# Substitutions in a nanobody against a HicB family antitoxin

A lone tryptophan, the only one in the target, sits on a helix within the site this nanobody is modelled to cover. The target is a HicB family antitoxin from a *Macrococcus* toxin-antitoxin system, and the site takes in that helix along with neighbouring strands and loops. All structures and binding outcomes described here come from computation, not measurement.

Target sequence: MMNNLEYYMSLDYTMNIRTDTDFDQSKYFIATFVELEGLEGTGNTIEAAINDLNDAKENWFKVNIDLNRNIPEPHTSIKNNPTKLTVRLPYTLNQQIEDYMNYEGISKNNAINSLISSGLIREASKRYGISAH

Starting nanobody: QVQLVESGGGLVQPGGSLRLSCAASGFTLSDYYASWVRQAPGEGFEWVSSITPDGAVFDGDSAKGRFTTSRDDAKNTLYLQMSNLQPEDTGVYYCATSFAFRRSGGFDSWGQGTQVTVSS

Modelled complex:
């Protein structure tokens, strides 16, 4: 099982920013990850609080991994799991996909994803004027 | 009422060792995250280490391999065992508490600090 530090550091956790007042009435910022209870970053600016939080996250993961504790994953990590869809392909389209698979030397799954990705890039180019090739 | 008192600082030669203590009164230390923070002359605060209510220890870069943080719940006391001390470790060492793991700012309680001086 390869849930190591590098894996968790790559995940997109949900950040929350709030303010508080120190004992001397000075204002400061608190940055947290919604999914990671008990972890805070602080700073005199939002940027400083975010930087402190990101540095503290590494320590937090190291300790929790060493203690073999369950580390929550963000809601976006759940969305990174592949979606399985069932579609009906017209005969000729299926043959074209299989020809593409064989020409490129790739699986049918990879061929379909590659072709869909290319199509989405082409559609974005039409909508926003971005050149796609 | 709520109080944190650091002790155990002093003058030590490079390579020497010191054990700092932080005695808590008026509250149960293990209900909180407890941290060691230091301030060198002319510099801002630097986080050294923290311990969680359930005893997990987080070490900063300055602490790794040289400093050990522990807590004695029966004595309601936080410890920092420092070894192989160098001149750059000179500063005032504070203990502080918080409701979450924090490396800076906004601690709920602070001690008055204990001076550590490392010089040849």
């Amino acid at each position: 099982m390869m849930n190591n530090l590098e894996y968790y550091m790559s995940l997109d956790y949900t950040m929350n920013i709030r303010t508080d007042t120190d004992f001397d009435q000075s204002k400061y910022f608190i940055a947290t990850f919604v999914e990671l209870e008990g972890l805070e970053g602080t700073g005199n600016t939002i940027e400083a609080a975010i930087n402190d939080l990101n540095d503290a996250k590494e320590n937090w993961f190291k300790v929790n991994i060493d203690l073999n504790r369950n580390i929550p994953e963000p809601h976006t990590s759940i969305k990174n799991n592949p979606t399985k869809l069932t579609v009906r392909l017209p005969y000729t389209l299926n043959q074209q996909i299989e020809d593409y698979m064989n020409y490129e030397g790739i699986s049918k799954n990879n061929a379909i994803n590659s072709l869909i990705s290319s199509g989405l890039i082409r559609e974005a180019s039409k909508r926003y004027g971005i050149s796609a090739h | 009422q709520v109080q944190l008192v650091e002790s155990g600082g002093g003058l030590v030669q490079p390579g020497g060792s010191l054990r700092l203590s932080c005695a808590a009164s008026g509250f149960t230390l293990s209900d909180y995250y407890a941290s060691w923070v230091r301030q060198a002359p002319g510099e801002g605060f630097e986080w050294v280490s923290s311990i969680t209510p359930d005893g997990a220890v987080f070490d900063g870069d300055s602490a790794k391999g040289r400093f050990t943080t522990s807590r004695d719940d029966a004595k309601n006391t936080l410890y920092l065992q420092m070894s192989n001390l160098q001149p750059e470790d000179t500063g005032v060492y504070y203990c502080a508490t918080s409701f979450a793991f924090r490396r800076s700012g906004g601690f709920d309680s602070w001690g008055q600090g204990t001076q550590v001086t490392v010089s040849s």

Residues are numbered sequentially along each chain, not by an antibody scheme. The nanobody's binding loops are CDR1, CDR2 and CDR3. Each design is made from the parent, meaning the best design so far, with substitutions chosen by a script.

## F58G/F101L

What happens when the binder's Phe58 in CDR2 becomes glycine and Phe101 in CDR3 becomes leucine?

Predicted affinity decreases sharply. In the parent, Phe58 rests against the target's Asn59, Trp60 and Val63, while Phe101 meets Leu39 and Ala56 and forms backbone hydrogen bonds with Gly38 and Glu40. The new design cannot be placed reliably. Lost aromatic packing is a likely cause, but the substitutions cannot be judged separately.

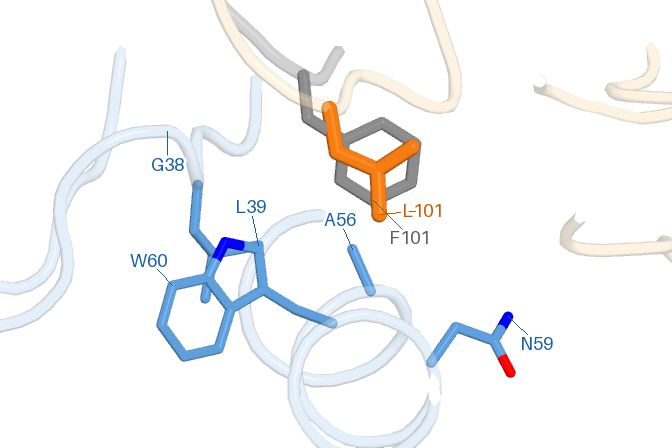
F101L, with the old side chain gray, the new one orange, and target residues Gly38, Leu39, Ala56, Asn59 and Trp60 blue. Only one of the repeated predictions is pictured each time, with dashes for its possible hydrogen bonds; the text follows the consensus of the predictions, so the two can differ.

## D54Y

How does tyrosine fare in place of Asp54 in CDR2?

It is predicted to be tolerated, without displacing the parent. A salt bridge to the target's Arg69 gives way to packing against Leu67 and Arg69, which may compensate for the lost charge pair.

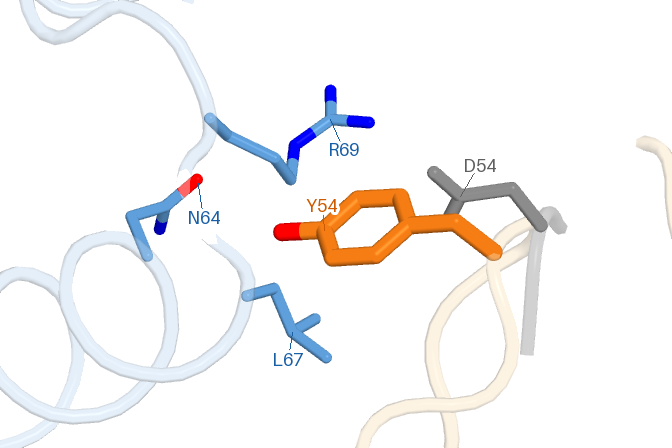
D54Y beside target residues Asn64, Leu67 and Arg69.

## V57R

What does arginine do in place of Val57 in CDR2?

Predicted affinity is about the same, and the parent stays. Either side chain only grazes the target's Val63, suggesting a peripheral position with room for a long, charged residue.

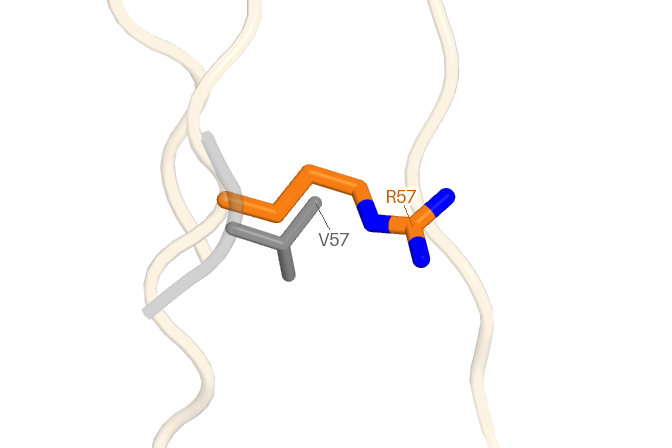
V57R, with no target residue near enough to draw.

## Y33V

What if Tyr33 in CDR1 shrinks to valine?

Predicted affinity increases, and this design becomes the parent. The tyrosine only brushes the target's Gly38, and valine makes no lasting contact. Elsewhere, the binder's Phe101 and Arg103 stop packing against target Ala56. These contacts do not explain the gain.

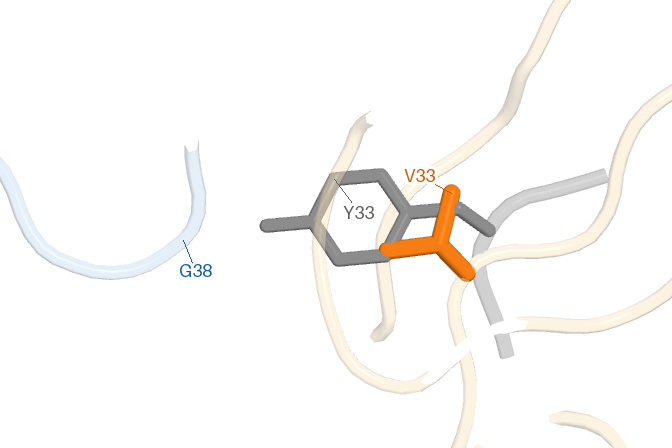
Y33V near target residue Gly38.

## S104D

What follows from replacing Ser104 in CDR3 with aspartate?

The predicted effect is strongly negative. Serine hydrogen-bonds to the target's Thr42 through both backbone and side chain, whereas the aspartate design has no dependable binding geometry. A carboxylate cannot donate a hydrogen bond as a hydroxyl does, and it may also be repelled by nearby target Asp52.

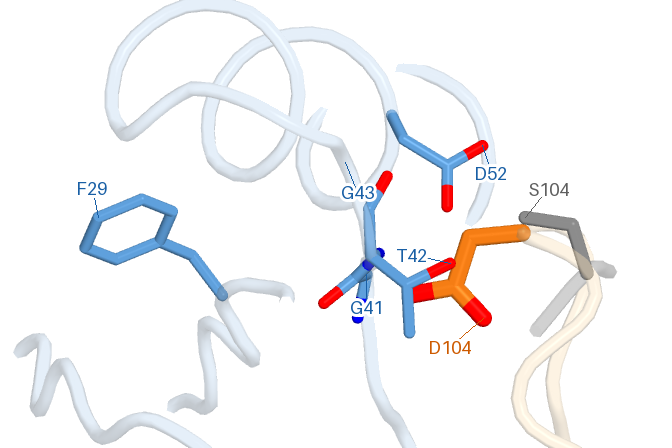
S104D laid onto the parent's pose, with target residues Phe29, Gly41, Thr42, Gly43 and Asp52.

## V57R/F99K

How does arginine at CDR2 position 57 fare alongside lysine in place of Phe99 in CDR3?

The pair is predicted to be advantageous, and both join Y33V in the parent. Position 57 still just skims the target's Val63, and neither residue at 99 holds a steady contact, so the interface offers no explanation. V57R alone is neutral in an earlier parent, which hints at F99K or the combination, but F99K is not tested alone.

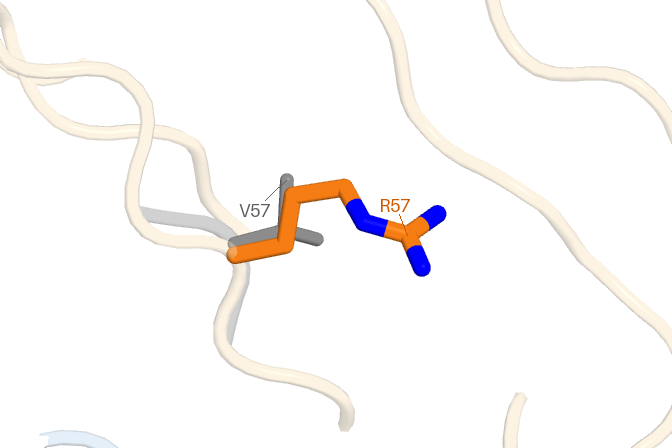
V57R, with no target residue within drawing range.

## F107Y

Does adding a hydroxyl to Phe107 in CDR3 matter?

Predicted affinity is essentially unchanged, so the parent is kept. Phenylalanine has only a glancing contact with the target's Phe23, and tyrosine has no persistent one, so little seems to be at stake.

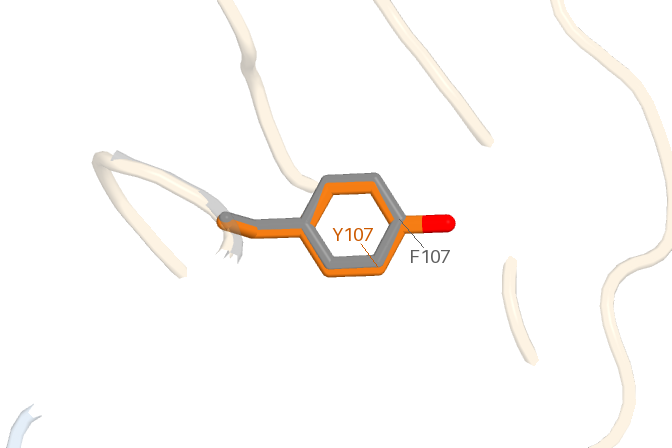
F107Y, with no target residue close enough to show.

## D54E

What happens when Asp54 in CDR2 is lengthened to glutamate?

Predicted affinity is lower. The charge is preserved, yet the salt bridge to the target's Arg69 fades to a marginal contact. The extra methylene probably puts the carboxylate out of position.

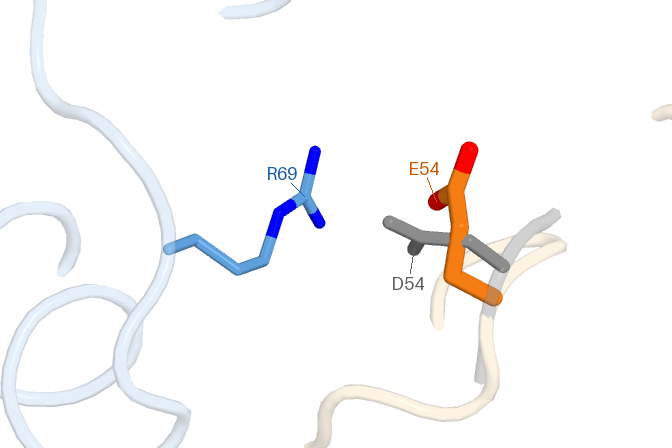
D54E beside target residue Arg69.

## D54N

And when the same aspartate becomes asparagine?

Predicted affinity decreases steeply. The neutral amide cannot form the salt bridge with target Arg69, and no convincing complex emerges. Charge alone cannot be the reason, since tyrosine is tolerated in an earlier parent. Asparagine may give up the charge pair without supplying a ring's packing in return.

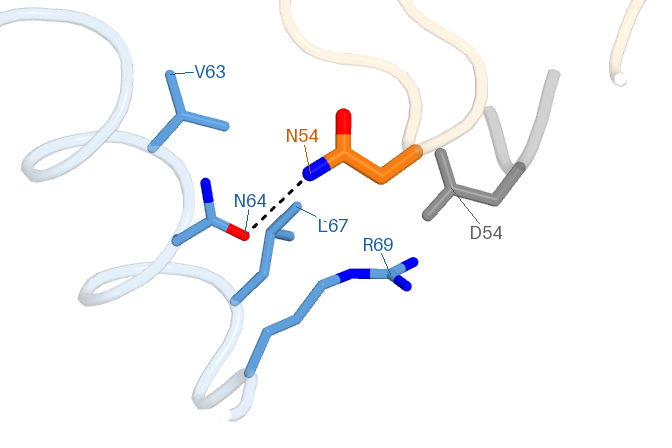
D54N with target residues Val63, Asn64, Leu67 and Arg69.

## F58Y/G106S

What comes of changing Phe58 in CDR2 to tyrosine and Gly106 in CDR3 to serine?

Together they are predicted to be very damaging. The parent's Phe58 lies against the target's Trp60 and Val63, and its Gly106 lightly touches Asp22 and Tyr28. The new design's placement is uncertain. A hydroxyl may suit the nonpolar patch poorly, or serine may strain CDR3, and either could be responsible.

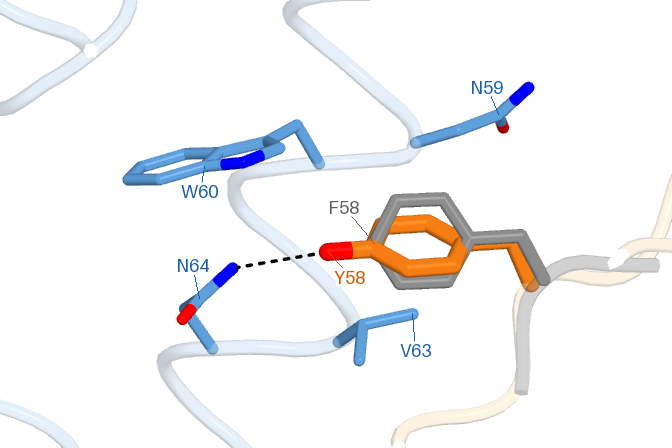
F58Y with target residues Asn59, Trp60, Val63 and Asn64.

## R102Y

How does the design respond to tyrosine in place of Arg102 in CDR3?

Predicted affinity is far lower. Although close to the target's like-charged Arg18, the arginine forms a salt bridge with Glu40, hydrogen-bonds to Tyr28 and lies along Glu40 and Thr42. With tyrosine, no trustworthy pose is found. A rigid, neutral ring presumably cannot reproduce that mix of reach and charge.

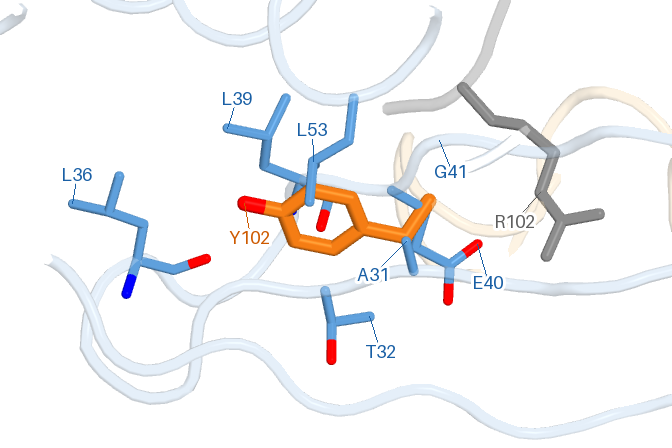
R102Y laid onto the parent's pose, with target residues including Thr32, Leu39, Glu40 and Gly41.

## A56Y

What if Ala56 in CDR2 grows into tyrosine?

The predicted effect is heavily negative. Alanine sits just within reach of the target's Val63, Leu67 and Arg69, and the tyrosine design does not settle into a clear binding mode. The space there may fit a methyl group but not a ring.

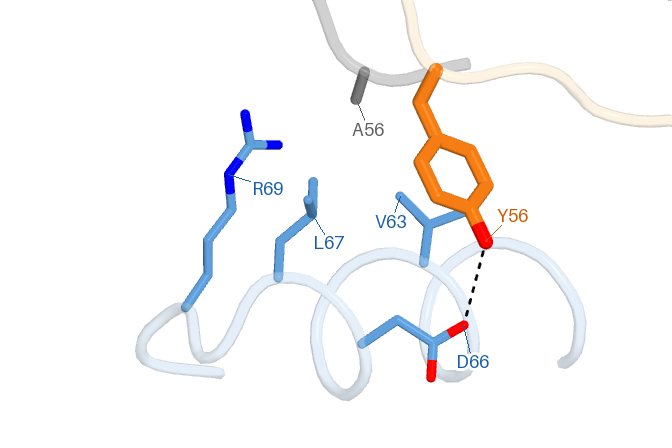
A56Y with target residues Val63, Asp66, Leu67 and Arg69.

## R103Y

What does tyrosine do in place of Arg103 in CDR3?

Predicted affinity decreases greatly. Arginine forms salt bridges with Asp52 and Asp55 on the target helix and, in this parent, packs against Ala56. Tyrosine lies against the same residues but cannot pair with their charges, and the binder's Arg102 loses its hydrogen bond to target Tyr28. Packing seems a poor substitute for positive charge at this acidic patch.

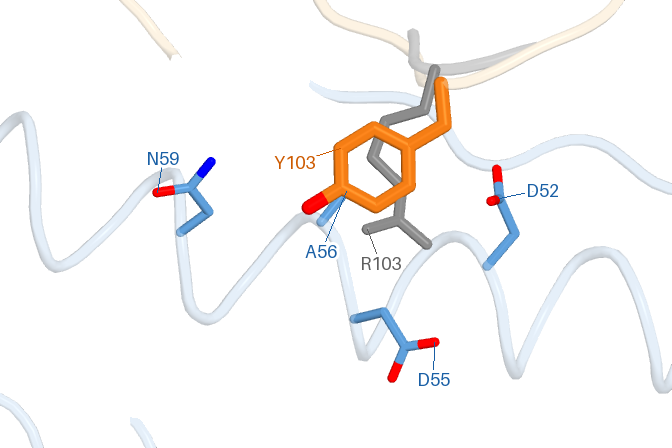
R103Y with target residues Asp52, Asp55, Ala56 and Asn59.

## F101V

How does valine compare with Phe101 in CDR3?

It is predicted to be severely damaging. Phenylalanine packs against the target's Leu39 while its backbone pairs with those of Gly38 and Glu40. Valine could in principle keep those hydrogen bonds, yet the complex is no longer well defined, suggesting that the large side chain helps seat this stretch of backbone.

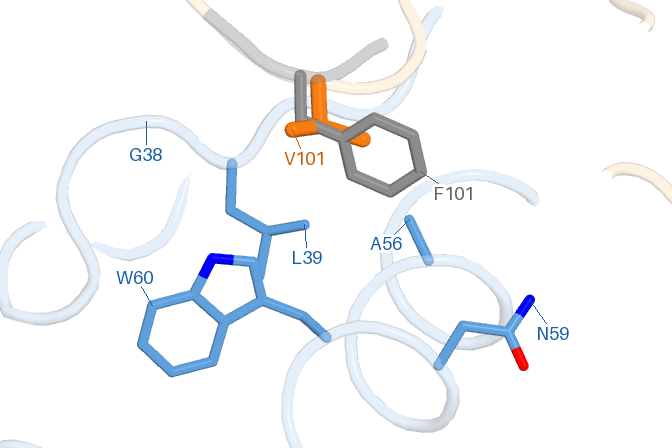
F101V with target residues Gly38, Leu39, Ala56, Asn59 and Trp60.

## R103P/S104D

What happens when CDR3 takes proline for Arg103 and aspartate for Ser104?

Predicted affinity is much lower. The parent uses these positions for salt bridges to the target's Asp52 and Asp55, packing against Ala56 and hydrogen bonds to Thr42. The new design has no reliable placement. S104D alone is already very damaging in an earlier parent, so proline's share is unknown, though it removes the charge and restricts the backbone.

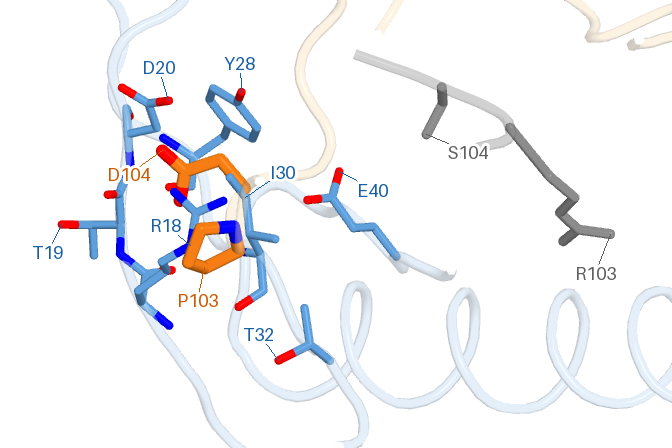
R103P/S104D laid onto the parent's pose, with target residues including Arg18, Tyr28, Ile30 and Glu40.

## G106N

What is the effect of asparagine in place of Gly106 in CDR3?

The predicted effect is markedly negative. Glycine only grazes the target's Asp22 and Tyr28, while asparagine packs against both, so lost contact is not the explanation. The loop may need a backbone conformation that glycine adopts most easily, which would also fit the result for F58Y/G106S.

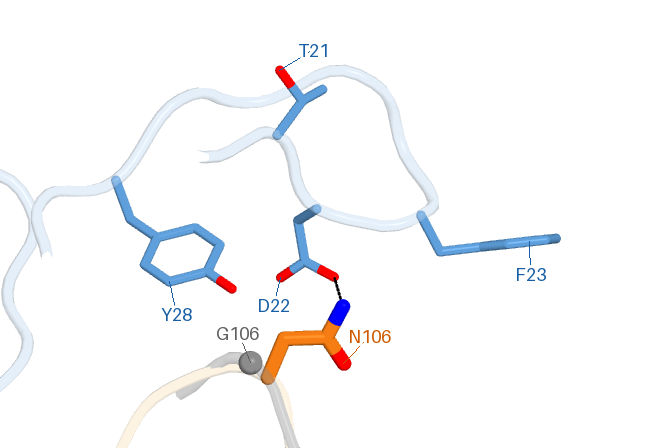
G106N with target residues Thr21, Asp22, Phe23 and Tyr28.

## G105L

What about leucine in place of the neighbouring Gly105?

Predicted affinity is higher, and G105L is carried into the parent. Glycine makes only faint contact with the target's Asp22, Tyr28 and Thr42. Leucine nestles against Tyr28, Thr42 and Gly43, probably covering strand surface that glycine leaves open.

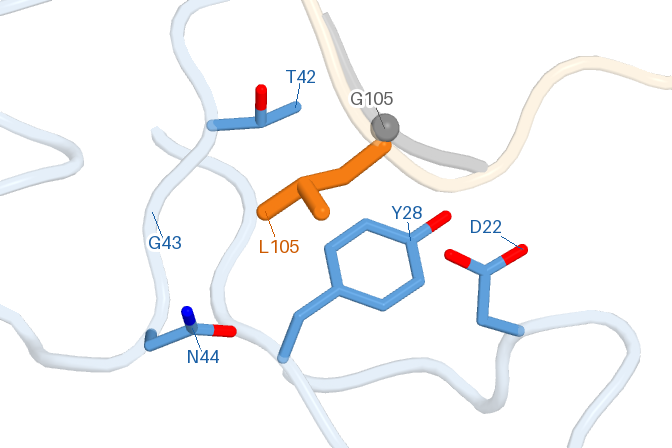
G105L with target residues Asp22, Tyr28, Thr42, Gly43 and Asn44.

## A100G

What if Ala100 in CDR3 is trimmed to glycine?

Predicted affinity decreases, and the parent stands. Alanine's packing against the target's Gly38 and Glu40 dwindles to a light touch. The binder's Arg103 gains a hydrogen bond to the backbone of target Asp52 and packing against Ala56, but these apparently do not offset the missing methyl group or a looser loop.

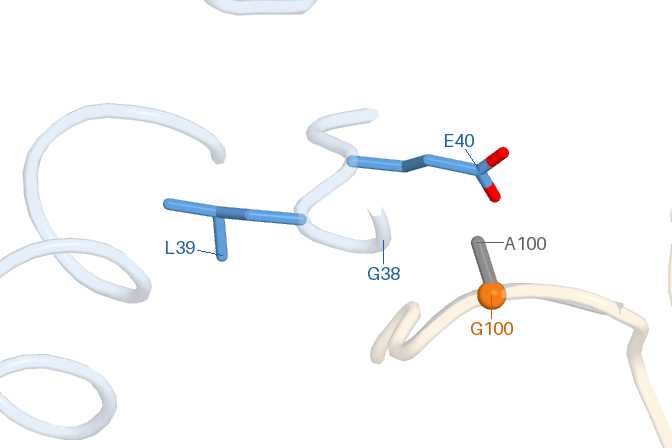
A100G with target residues Gly38, Leu39 and Glu40.

## The resulting design

The best design overall carries Y33V/V57R/F99K/G105L. Its predicted affinity is far higher than that of the starting nanobody, and its interface is modelled with confidence.

Final sequence: QVQLVESGGGLVQPGGSLRLSCAASGFTLSDYVASWVRQAPGEGFEWVSSITPDGARFDGDSAKGRFTTSRDDAKNTLYLQMSNLQPEDTGVYYCATSKAFRRSLGFDSWGQGTQVTVSS

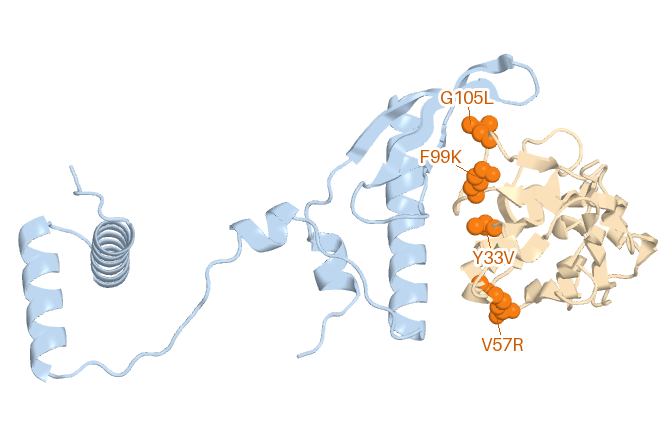
The whole final complex, with the target pale blue, the binder pale orange and the side chains that differ from the start as orange spheres.

## What does this target want from a binder?

The predictions favor a CDR3 that carries most of the interface through positions 100 to 106. Ala100 offers a small packing surface to the target's Gly38 and Glu40, and aromatic Phe101 meets Leu39 while pairing backbone to backbone with that loop. Arginines suit 102 and 103, the first facing target Glu40 and Tyr28, the second Asp52 and Asp55. Position 104 favors a small hydroxyl side chain for target Thr42, 105 a hydrophobic leucine over Tyr28, and 106 a glycine, whose backbone hydrogen-bonds to target Asp22 in the final model.

In CDR2, the favored design keeps Phe58 against the target's Asn59, Trp60 and Val63, although this position is never changed alone, and the backbone of the binder's Asp59 hydrogen-bonds to target Asn59. Position 56 stays small, and Asp54 pairs with target Arg69, with tyrosine a tolerated alternative in the starting design. Val33 and the Arg57/Lys99 pair are also favored, for reasons the contacts do not reveal.

The predictions argue against trading either CDR3 arginine for tyrosine, shrinking Ala100 or Phe101, putting an acid at 104, adding bulk at 56 or 106, and assuming that glutamate or asparagine can stand in for Asp54.